The target is a four-helix bundle copper-binding protein from Pseudomonas.

Target sequence: MDSRREACSRCIVACSLCITRFLLVEDGAGRGAIRRCRELCGECMETCRQMLVLMEQESRYVASYGTFCAAMCRLCAGECARHEMAECQECRKACEALARMVDRQSVDVH

Starting minibinder sequence: MTVRQQVFRALQDTIREADKYDAPDELTAEVFRQAMQFVSGSVPLETLLRAARESQRRILEAAA

Predicted starting complex, target first:
């Protein structure tokens, strides 16, 4: 479980940094793609925070929520891939890693 | 609040209430199903929010 918790934490940090970076340029931009990416990063970050809470509580919904979390991470990673900034690329990698981690554990023998 | 933020909030609230009251899985299953369909673009937000409200209502009723 440490690897899944670590992946969630890395995803939260990466999304937070990506959001912060876009906020620094938002005033002059007005671009829908930047806004869309920032919004998806925010949503992914909050989803990962909830995943950590559920894992800490040993909630029976960890698996079901994990599936949703992986889907959100894939959406976020797809949008982050459209941006060249280092923060976006790190966020993409973190989100993809978490999605793979969650998918791998959902297919594990139970 | 964005559309996706509303989805996140609805799921968070659904899980919180279901865990709090130890609700049977059948009371939350539709919400997760709708959430996955929303992420894939198959259902509008209103459909998911309606399922989440109904789930919460049933959870609270079962806990009474």
């Amino acid at each position: 479980m440490d690897s899944r918790r670590e992946a969630c934490s890395r995803c939260i940090v990466a999304c937070s940094l990506c959001i912060t970076r876009f906020l620094l340029v938002e005033d002059g931009a007005g671009r829908g793609a930047i806004r869309r990416c920032r919004e998806l990063c925010g949503e992914c970050m909050e989803t990962c925070r909830q995943m950590l809470v559920l894992m800490e509580q040993e909630s029976r919904y960890v698996a079901s929520y994990g599936t949703f979390c992986a889907a959100m991470c894939r959406l976020c990673a797809g949008e982050c891939a459209r941006h060249e900034m280092a923060e976006c690329q790190e966020c993409r990698k973190a989100c993809e890693a978490l999605a793979r981690m969650v998918d791998r554990q959902s297919v594990d023998v139970h | 609040m964005t559309v996706r933020q509303q989805v996140f909030r609805a799921l968070q609230d659904t899980i919180r209430e279901a865990d709090k009251y130890d609700a049977p899985d059948e009371l939350t299953a539709e919400v997760f199903r709708q959430a996955m369909q929303f992420v894939s673009g198959s259902v509008p937000l209103e459909t998911l929010l309606r399922a989440a409200r109904e789930s919460q209502r049933r959870i609270l009723e079962a806990a009474a």

Every structure and effect on binding described here is computed rather than measured, and is best read as a plausible estimate.

The first variant changes leucine 11 to glutamate in the binder's first helix, where the leucine rests against the target's Phe68. This replacement is predicted to be very harmful, so the starting design remains the parent, the design on which new variants are built. The variant cannot be placed on the target with confidence. A likely reason is that glutamate brings a charge to a nonpolar contact, where it would shed water without gaining a partner.

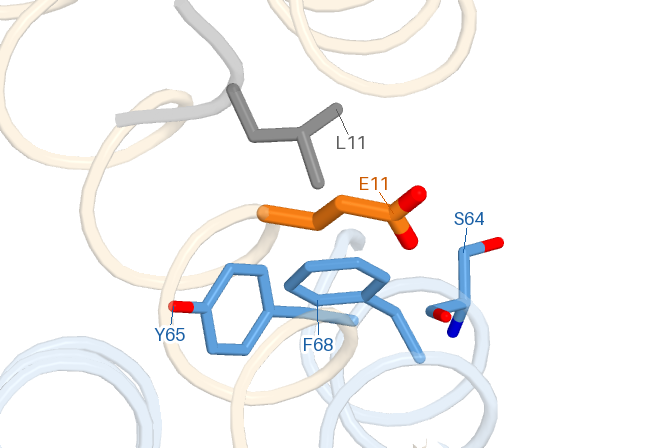
Leucine 11 to glutamate, laid onto the parent's pose, with the old side chain in gray, the new one in orange and the target's Ser64, Tyr65 and Phe68 in blue. The close-ups each come from a single predicted structure, whose polar contacts are dashed; a bond that most other predictions lack is treated as absent in the text.

In the loop after the binder's first helix, Asp22 forms a salt bridge with the target's Arg60. Changing aspartate 22 to isoleucine is predicted to be strongly harmful, and the parent is kept. No reliable bound arrangement emerges. It is tempting to blame the missing charge, but one replacement cannot separate what is removed from what is added. Isoleucine branches right beside the backbone and may suit the shape of this loop poorly.

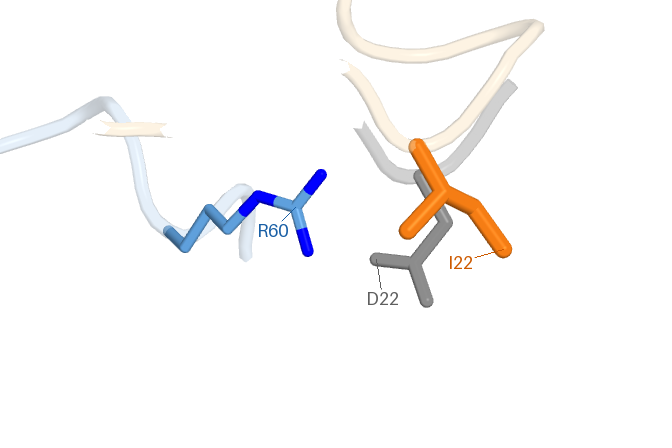
Aspartate 22 to isoleucine, shown with the target's Arg60.

Another variant changes aspartate 22 to tyrosine, again replacing the acid that pairs with the target's Arg60. The prediction is that this is harmless, with no real gain, so aspartate stays. Tyrosine only grazes Arg60, which suggests that the salt bridge is dispensable. The trouble with isoleucine therefore probably comes from its own shape or its wholly nonpolar character.

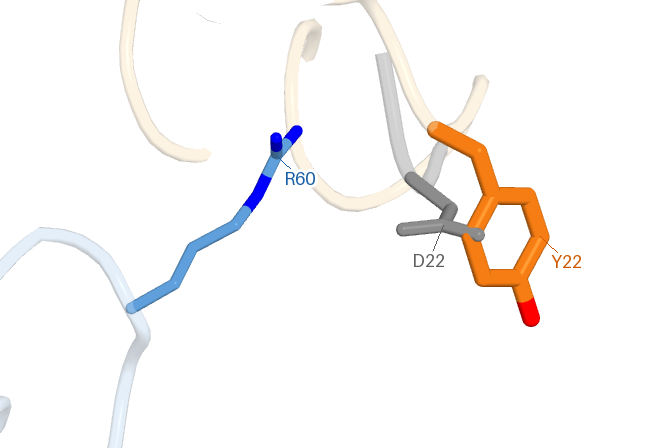
Aspartate 22 to tyrosine, shown with the target's Arg60.

Near the start of the first helix, the binder's Arg4 lies against the target's Leu40 and Glu43. The replacement of arginine 4 to glutamine is predicted to be severely harmful and is not carried forward. The variant has no trustworthy position on the target. Glutamine is shorter and uncharged, so it may lack both the reach toward Leu40 and the attraction to this acidic part of the surface.

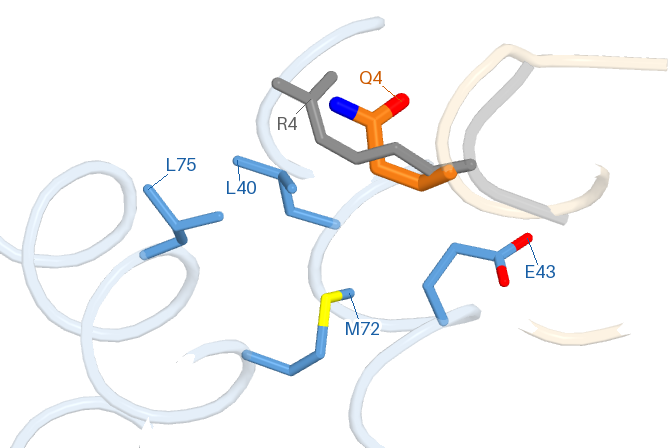
Arginine 4 to glutamine, with the target's Leu40, Glu43, Met72 and Leu75.

Next comes threonine 2 to asparagine, at the binder's amino-terminal end. The threonine touches the target's Glu39 and donates a hydrogen bond to Glu43. This variant is predicted to be harmless, though no improvement, and the parent stands. Asparagine keeps the bond to Glu43 and gives up the contact with Glu39. One small hydrogen-bond donor apparently serves about as well as another here.

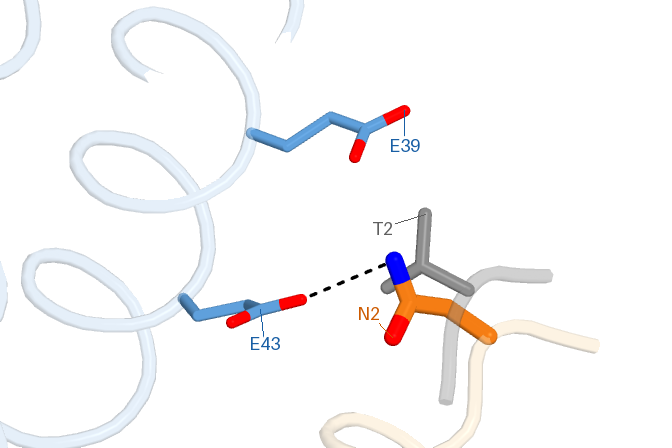
Threonine 2 to asparagine, beside the target's Glu39 and Glu43.

Back in the loop between the first two helices, the binder's Ala23 makes a backbone hydrogen bond with the target's Arg60. Changing alanine 23 to arginine is predicted to be highly harmful, so alanine is retained. The modelled complex is too uncertain to show new contacts. A backbone bond needs no particular side chain, but it does need the loop in the right place, and a bulky residue may disturb that. Repulsion from Arg60 could add to the cost.

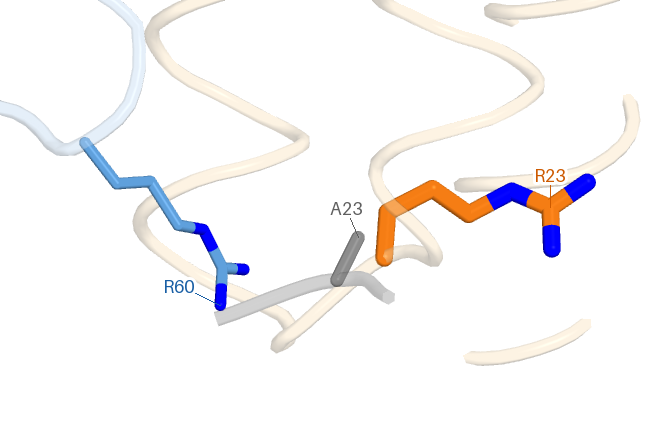
Alanine 23 to arginine, with the target's Arg60.

Late in the first helix, the binder's Ala18 sits against the target's Tyr61. A variant changing alanine 18 to threonine is predicted to be harmful and is set aside. It yields no dependable bound structure. Threonine adds both a methyl group and a hydroxyl, and the hydroxyl is a plausible culprit, since a polar group pressed against an aromatic ring may go without a good hydrogen bond.

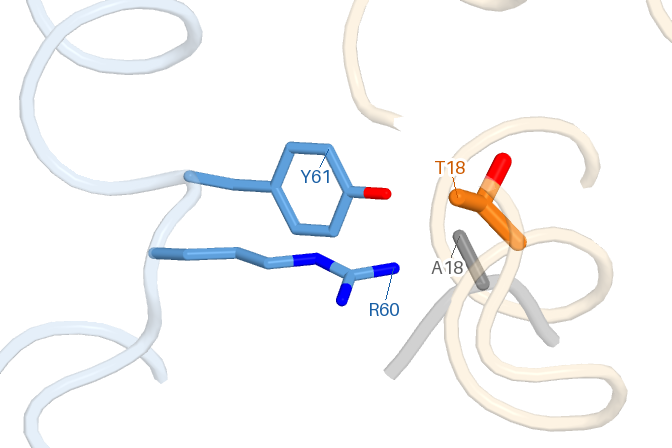
Alanine 18 to threonine, near the target's Arg60 and Tyr61.

On the binder's second helix, Val39 meets a nonpolar patch made of the target's Phe68, Ala71 and Leu75. Changing valine 39 to alanine is predicted to be very helpful, and this variant becomes the parent. Alanine touches only Phe68, but the neighbouring binder residue Phe38 now reaches the target's Met72. Elsewhere, the binder's Thr2 and Gln12 lose their hydrogen bonds to the target's Glu43 and Gln50, and its Phe8 leaves the target's Glu46. Such scattered changes suggest that the smaller side chain lets the whole binder settle differently. A residue can make good-looking contacts and still be in the way.

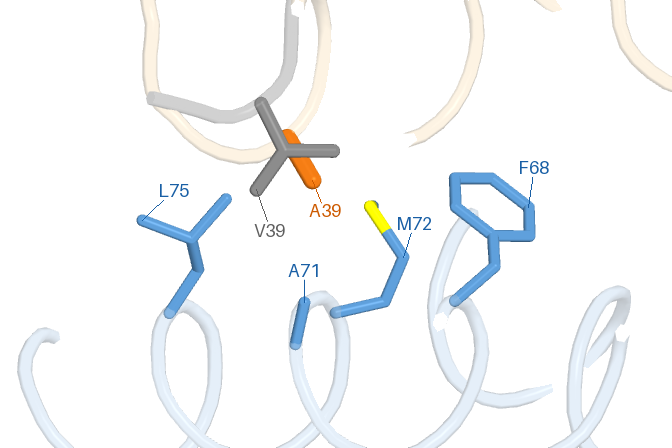
Valine 39 to alanine, with the target's Phe68, Ala71, Met72 and Leu75.

With Ala39 in place, a variant changes alanine 18 to isoleucine, at the position facing the target's Tyr61. It is predicted to be strongly helpful, so the parent now carries both Ile18 and Ala39. Isoleucine also lies against Tyr61 and probably covers the ring more fully with nonpolar surface.

The rest of the interface adjusts as well. The binder's Phe8 returns to the target's Glu46, its Gln12 forms a hydrogen bond with the target's Tyr65, and its Asp19 meets the target's Leu54. Meanwhile Phe8 and Leu11 of the binder come away from the target's Phe68, and Leu11 also leaves Tyr65. Some of the benefit may come from this wider rearrangement.

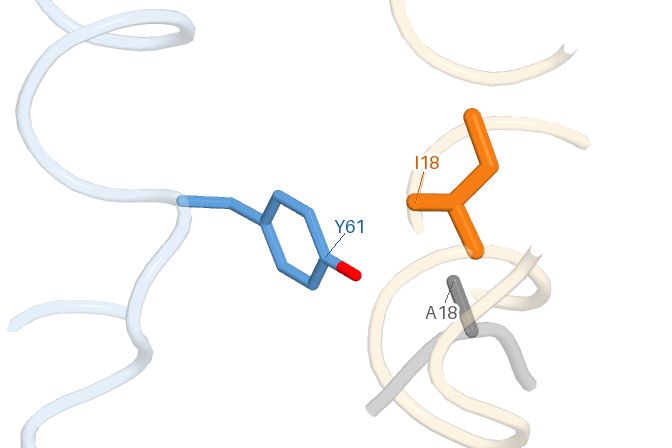
Alanine 18 to isoleucine, beside the target's Tyr61.

One helical turn earlier, the binder's Ile15 contacts the target's Tyr65. Changing isoleucine 15 to methionine is predicted to be harmless but brings no advantage, and isoleucine stays. Methionine keeps Tyr65 and extends to the target's Phe68, while the binder's Phe32 loses touch with the target's Tyr61. The gain and the loss may roughly cancel.

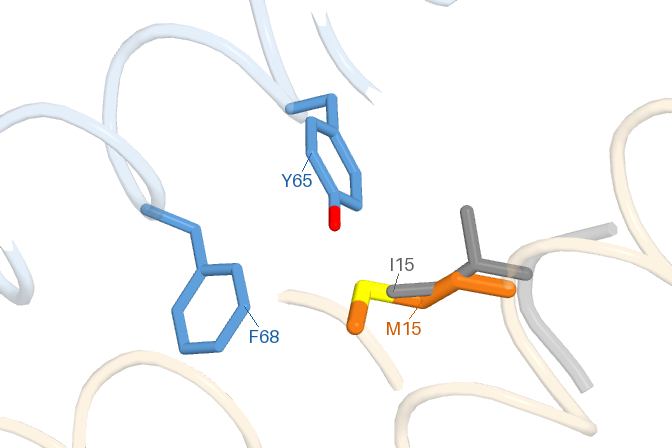
Isoleucine 15 to methionine, with the target's Tyr65 and Phe68.

The following variant changes isoleucine 18 to threonine, replacing the side chain that now rests on the target's Tyr61. It is predicted to be very harmful, and the parent keeps Ile18. No convincing placement on the target is found. Threonine has now fared worse than both a smaller and a larger nonpolar residue, which points toward its polarity as the problem.

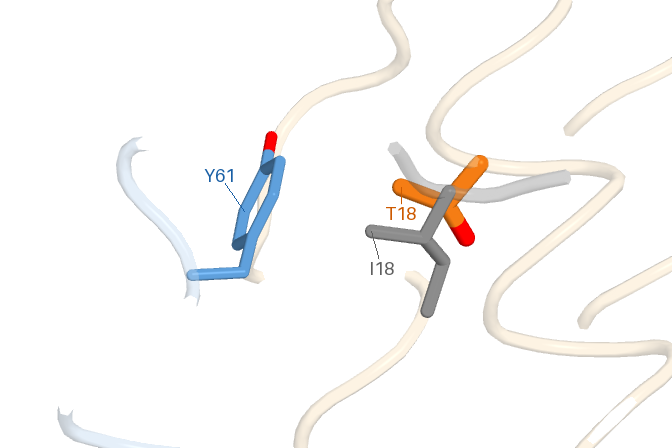
Isoleucine 18 to threonine, laid onto the parent's pose, with the target's Tyr61.

At the same contact with the target's Tyr61, another variant changes isoleucine 18 to valine. This one is predicted to be harmless, about level with the parent, which is retained. Valine still lies against Tyr61, and the binder's Ile15 picks up the target's Phe68. Valine and threonine have nearly the same shape, with a methyl in one where the other has a hydroxyl. Their different outcomes support the inference that this position needs a nonpolar surface.

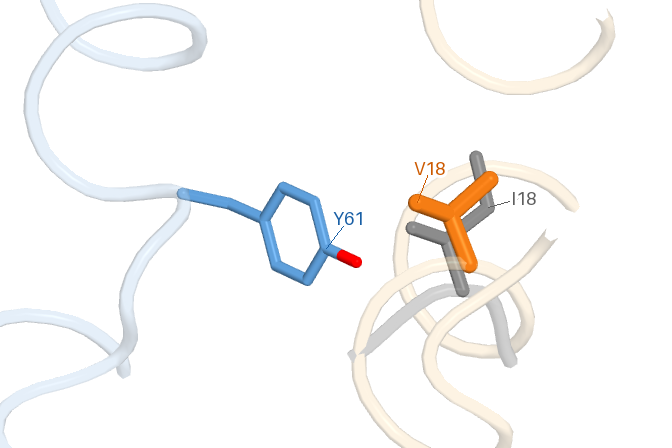
Isoleucine 18 to valine, beside the target's Tyr61.

In the current parent, the loop residue Ala23 only brushes the target's Tyr61. Changing alanine 23 to tyrosine is predicted to be severely harmful, and the variant is dropped. The new residue makes a backbone hydrogen bond with Tyr61, while the binder's Asp22 loses its own bond to that residue. This exchange hardly explains so large an effect. Taken with the arginine variant, it suggests that the loop accommodates a large side chain poorly at position 23.

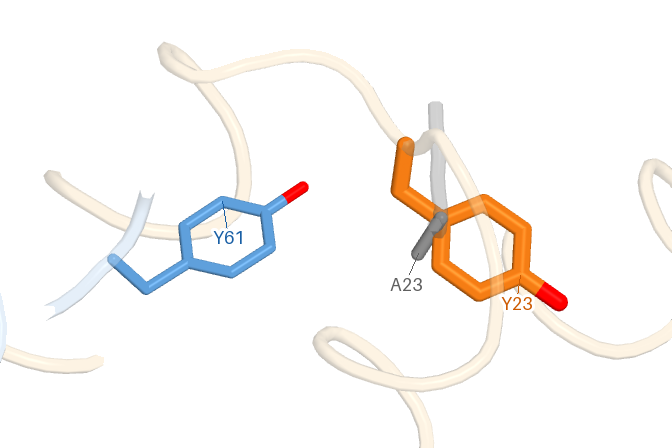
Alanine 23 to tyrosine, with the target's Tyr61.

The binder's Pro44 lies in a loop beyond the second helix and has no lasting contact with the target. A change of proline 44 to glutamate is predicted to be harmless, without benefit, and is not adopted. Glutamate makes no consistent contact either. The added charge and backbone freedom probably matter little this far from the interface.

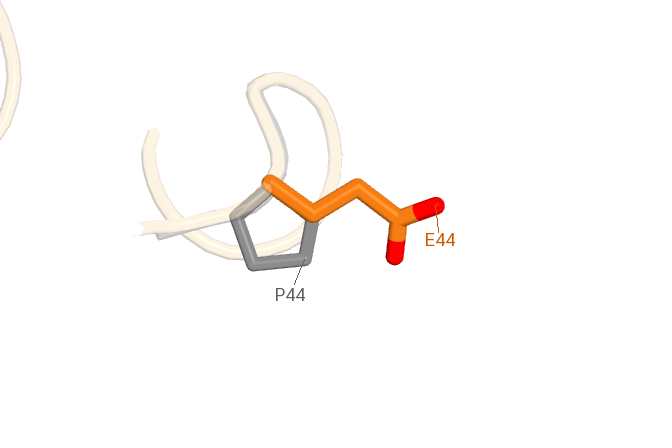
Proline 44 to glutamate, with no target residue near enough to be drawn.

On the first helix, the binder's Asp19 touches the target's Leu54 and Tyr61 and forms a hydrogen bond with Ser59. Changing aspartate 19 to histidine is predicted to be harmless, and the parent stays as it is. Histidine preserves those interactions, fits against Ser59 and adds a hydrogen bond to the target's Gln57. The extra contacts bring no clear gain, perhaps because an exposed hydrogen bond largely replaces one already made with water.

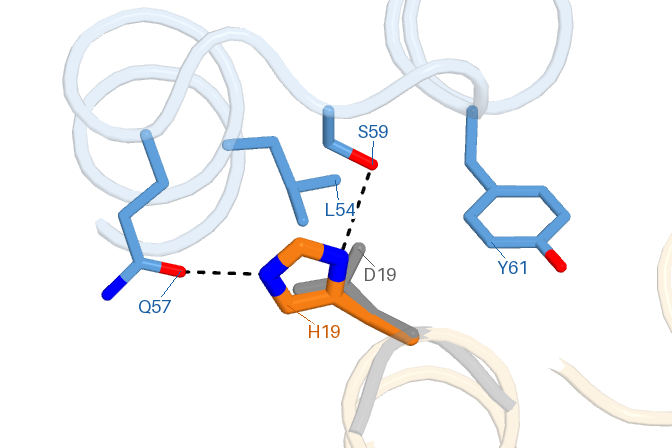
Aspartate 19 to histidine, among the target's Leu54, Gln57, Ser59 and Tyr61.

Returning to the binder residue that leans on the target's Tyr65, a variant changes isoleucine 15 to valine. The replacement is predicted to be harmless and does not displace the parent. Valine maintains the contact with Tyr65 despite being one carbon smaller. Together with methionine, it suggests that this position accepts nonpolar side chains of several sizes.

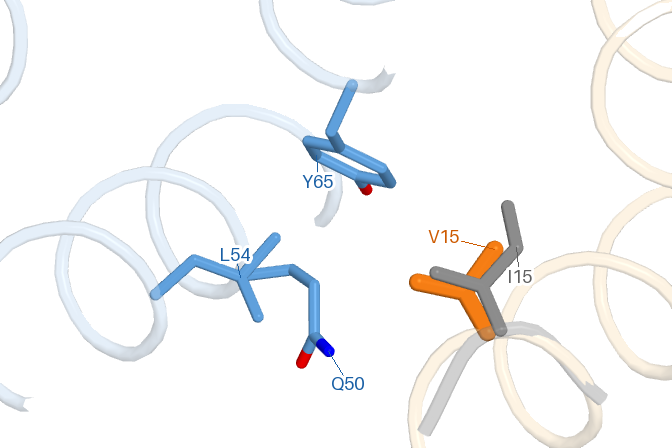
Isoleucine 15 to valine, with the target's Gln50, Leu54 and Tyr65.

The best design overall combines valine 39 to alanine with alanine 18 to isoleucine. It is predicted to bind far better than the starting design, and its interface is modelled with confidence.

Final minibinder sequence: MTVRQQVFRALQDTIREIDKYDAPDELTAEVFRQAMQFASGSVPLETLLRAARESQRRILEAAA

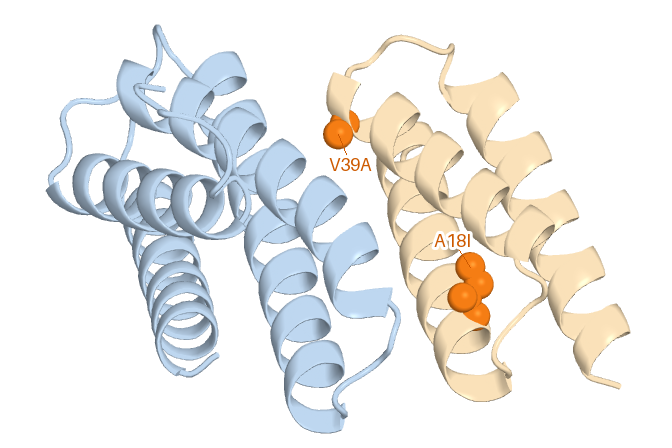
The whole final complex, with the target in pale blue, the binder in pale orange and the side chains that differ from the start, Ile18 and Ala39, as orange spheres.

The predictions favor a binder that covers the target's aromatic residues Tyr61, Tyr65 and Phe68 with mostly nonpolar side chains from two helices. On the binder's first helix, position 18 does best with isoleucine or valine against Tyr61, while position 15 accepts isoleucine, valine or methionine against Tyr65. On its second helix, Thr28, Phe32, Ala35 and Met36 line the same aromatic stretch, although none was varied. Alanine is favored over valine at position 39, where it comes with a contact between the binder's Phe38 and the target's Met72.

Polar contacts surround this core. The binder's Arg4 pairs with the target's Glu39 and Glu43, its Arg16 with the target's Glu46, and its Asp22 and Asp25 with the target's Arg60. A long, positive side chain appears important at binder position 4, whereas asparagine at 2, histidine at 19 and tyrosine at 22 are tolerated in the parents where they were tried. The predictions argue against glutamate at binder position 11, glutamine at 4, threonine at 18, isoleucine at 22 and bulky side chains at 23.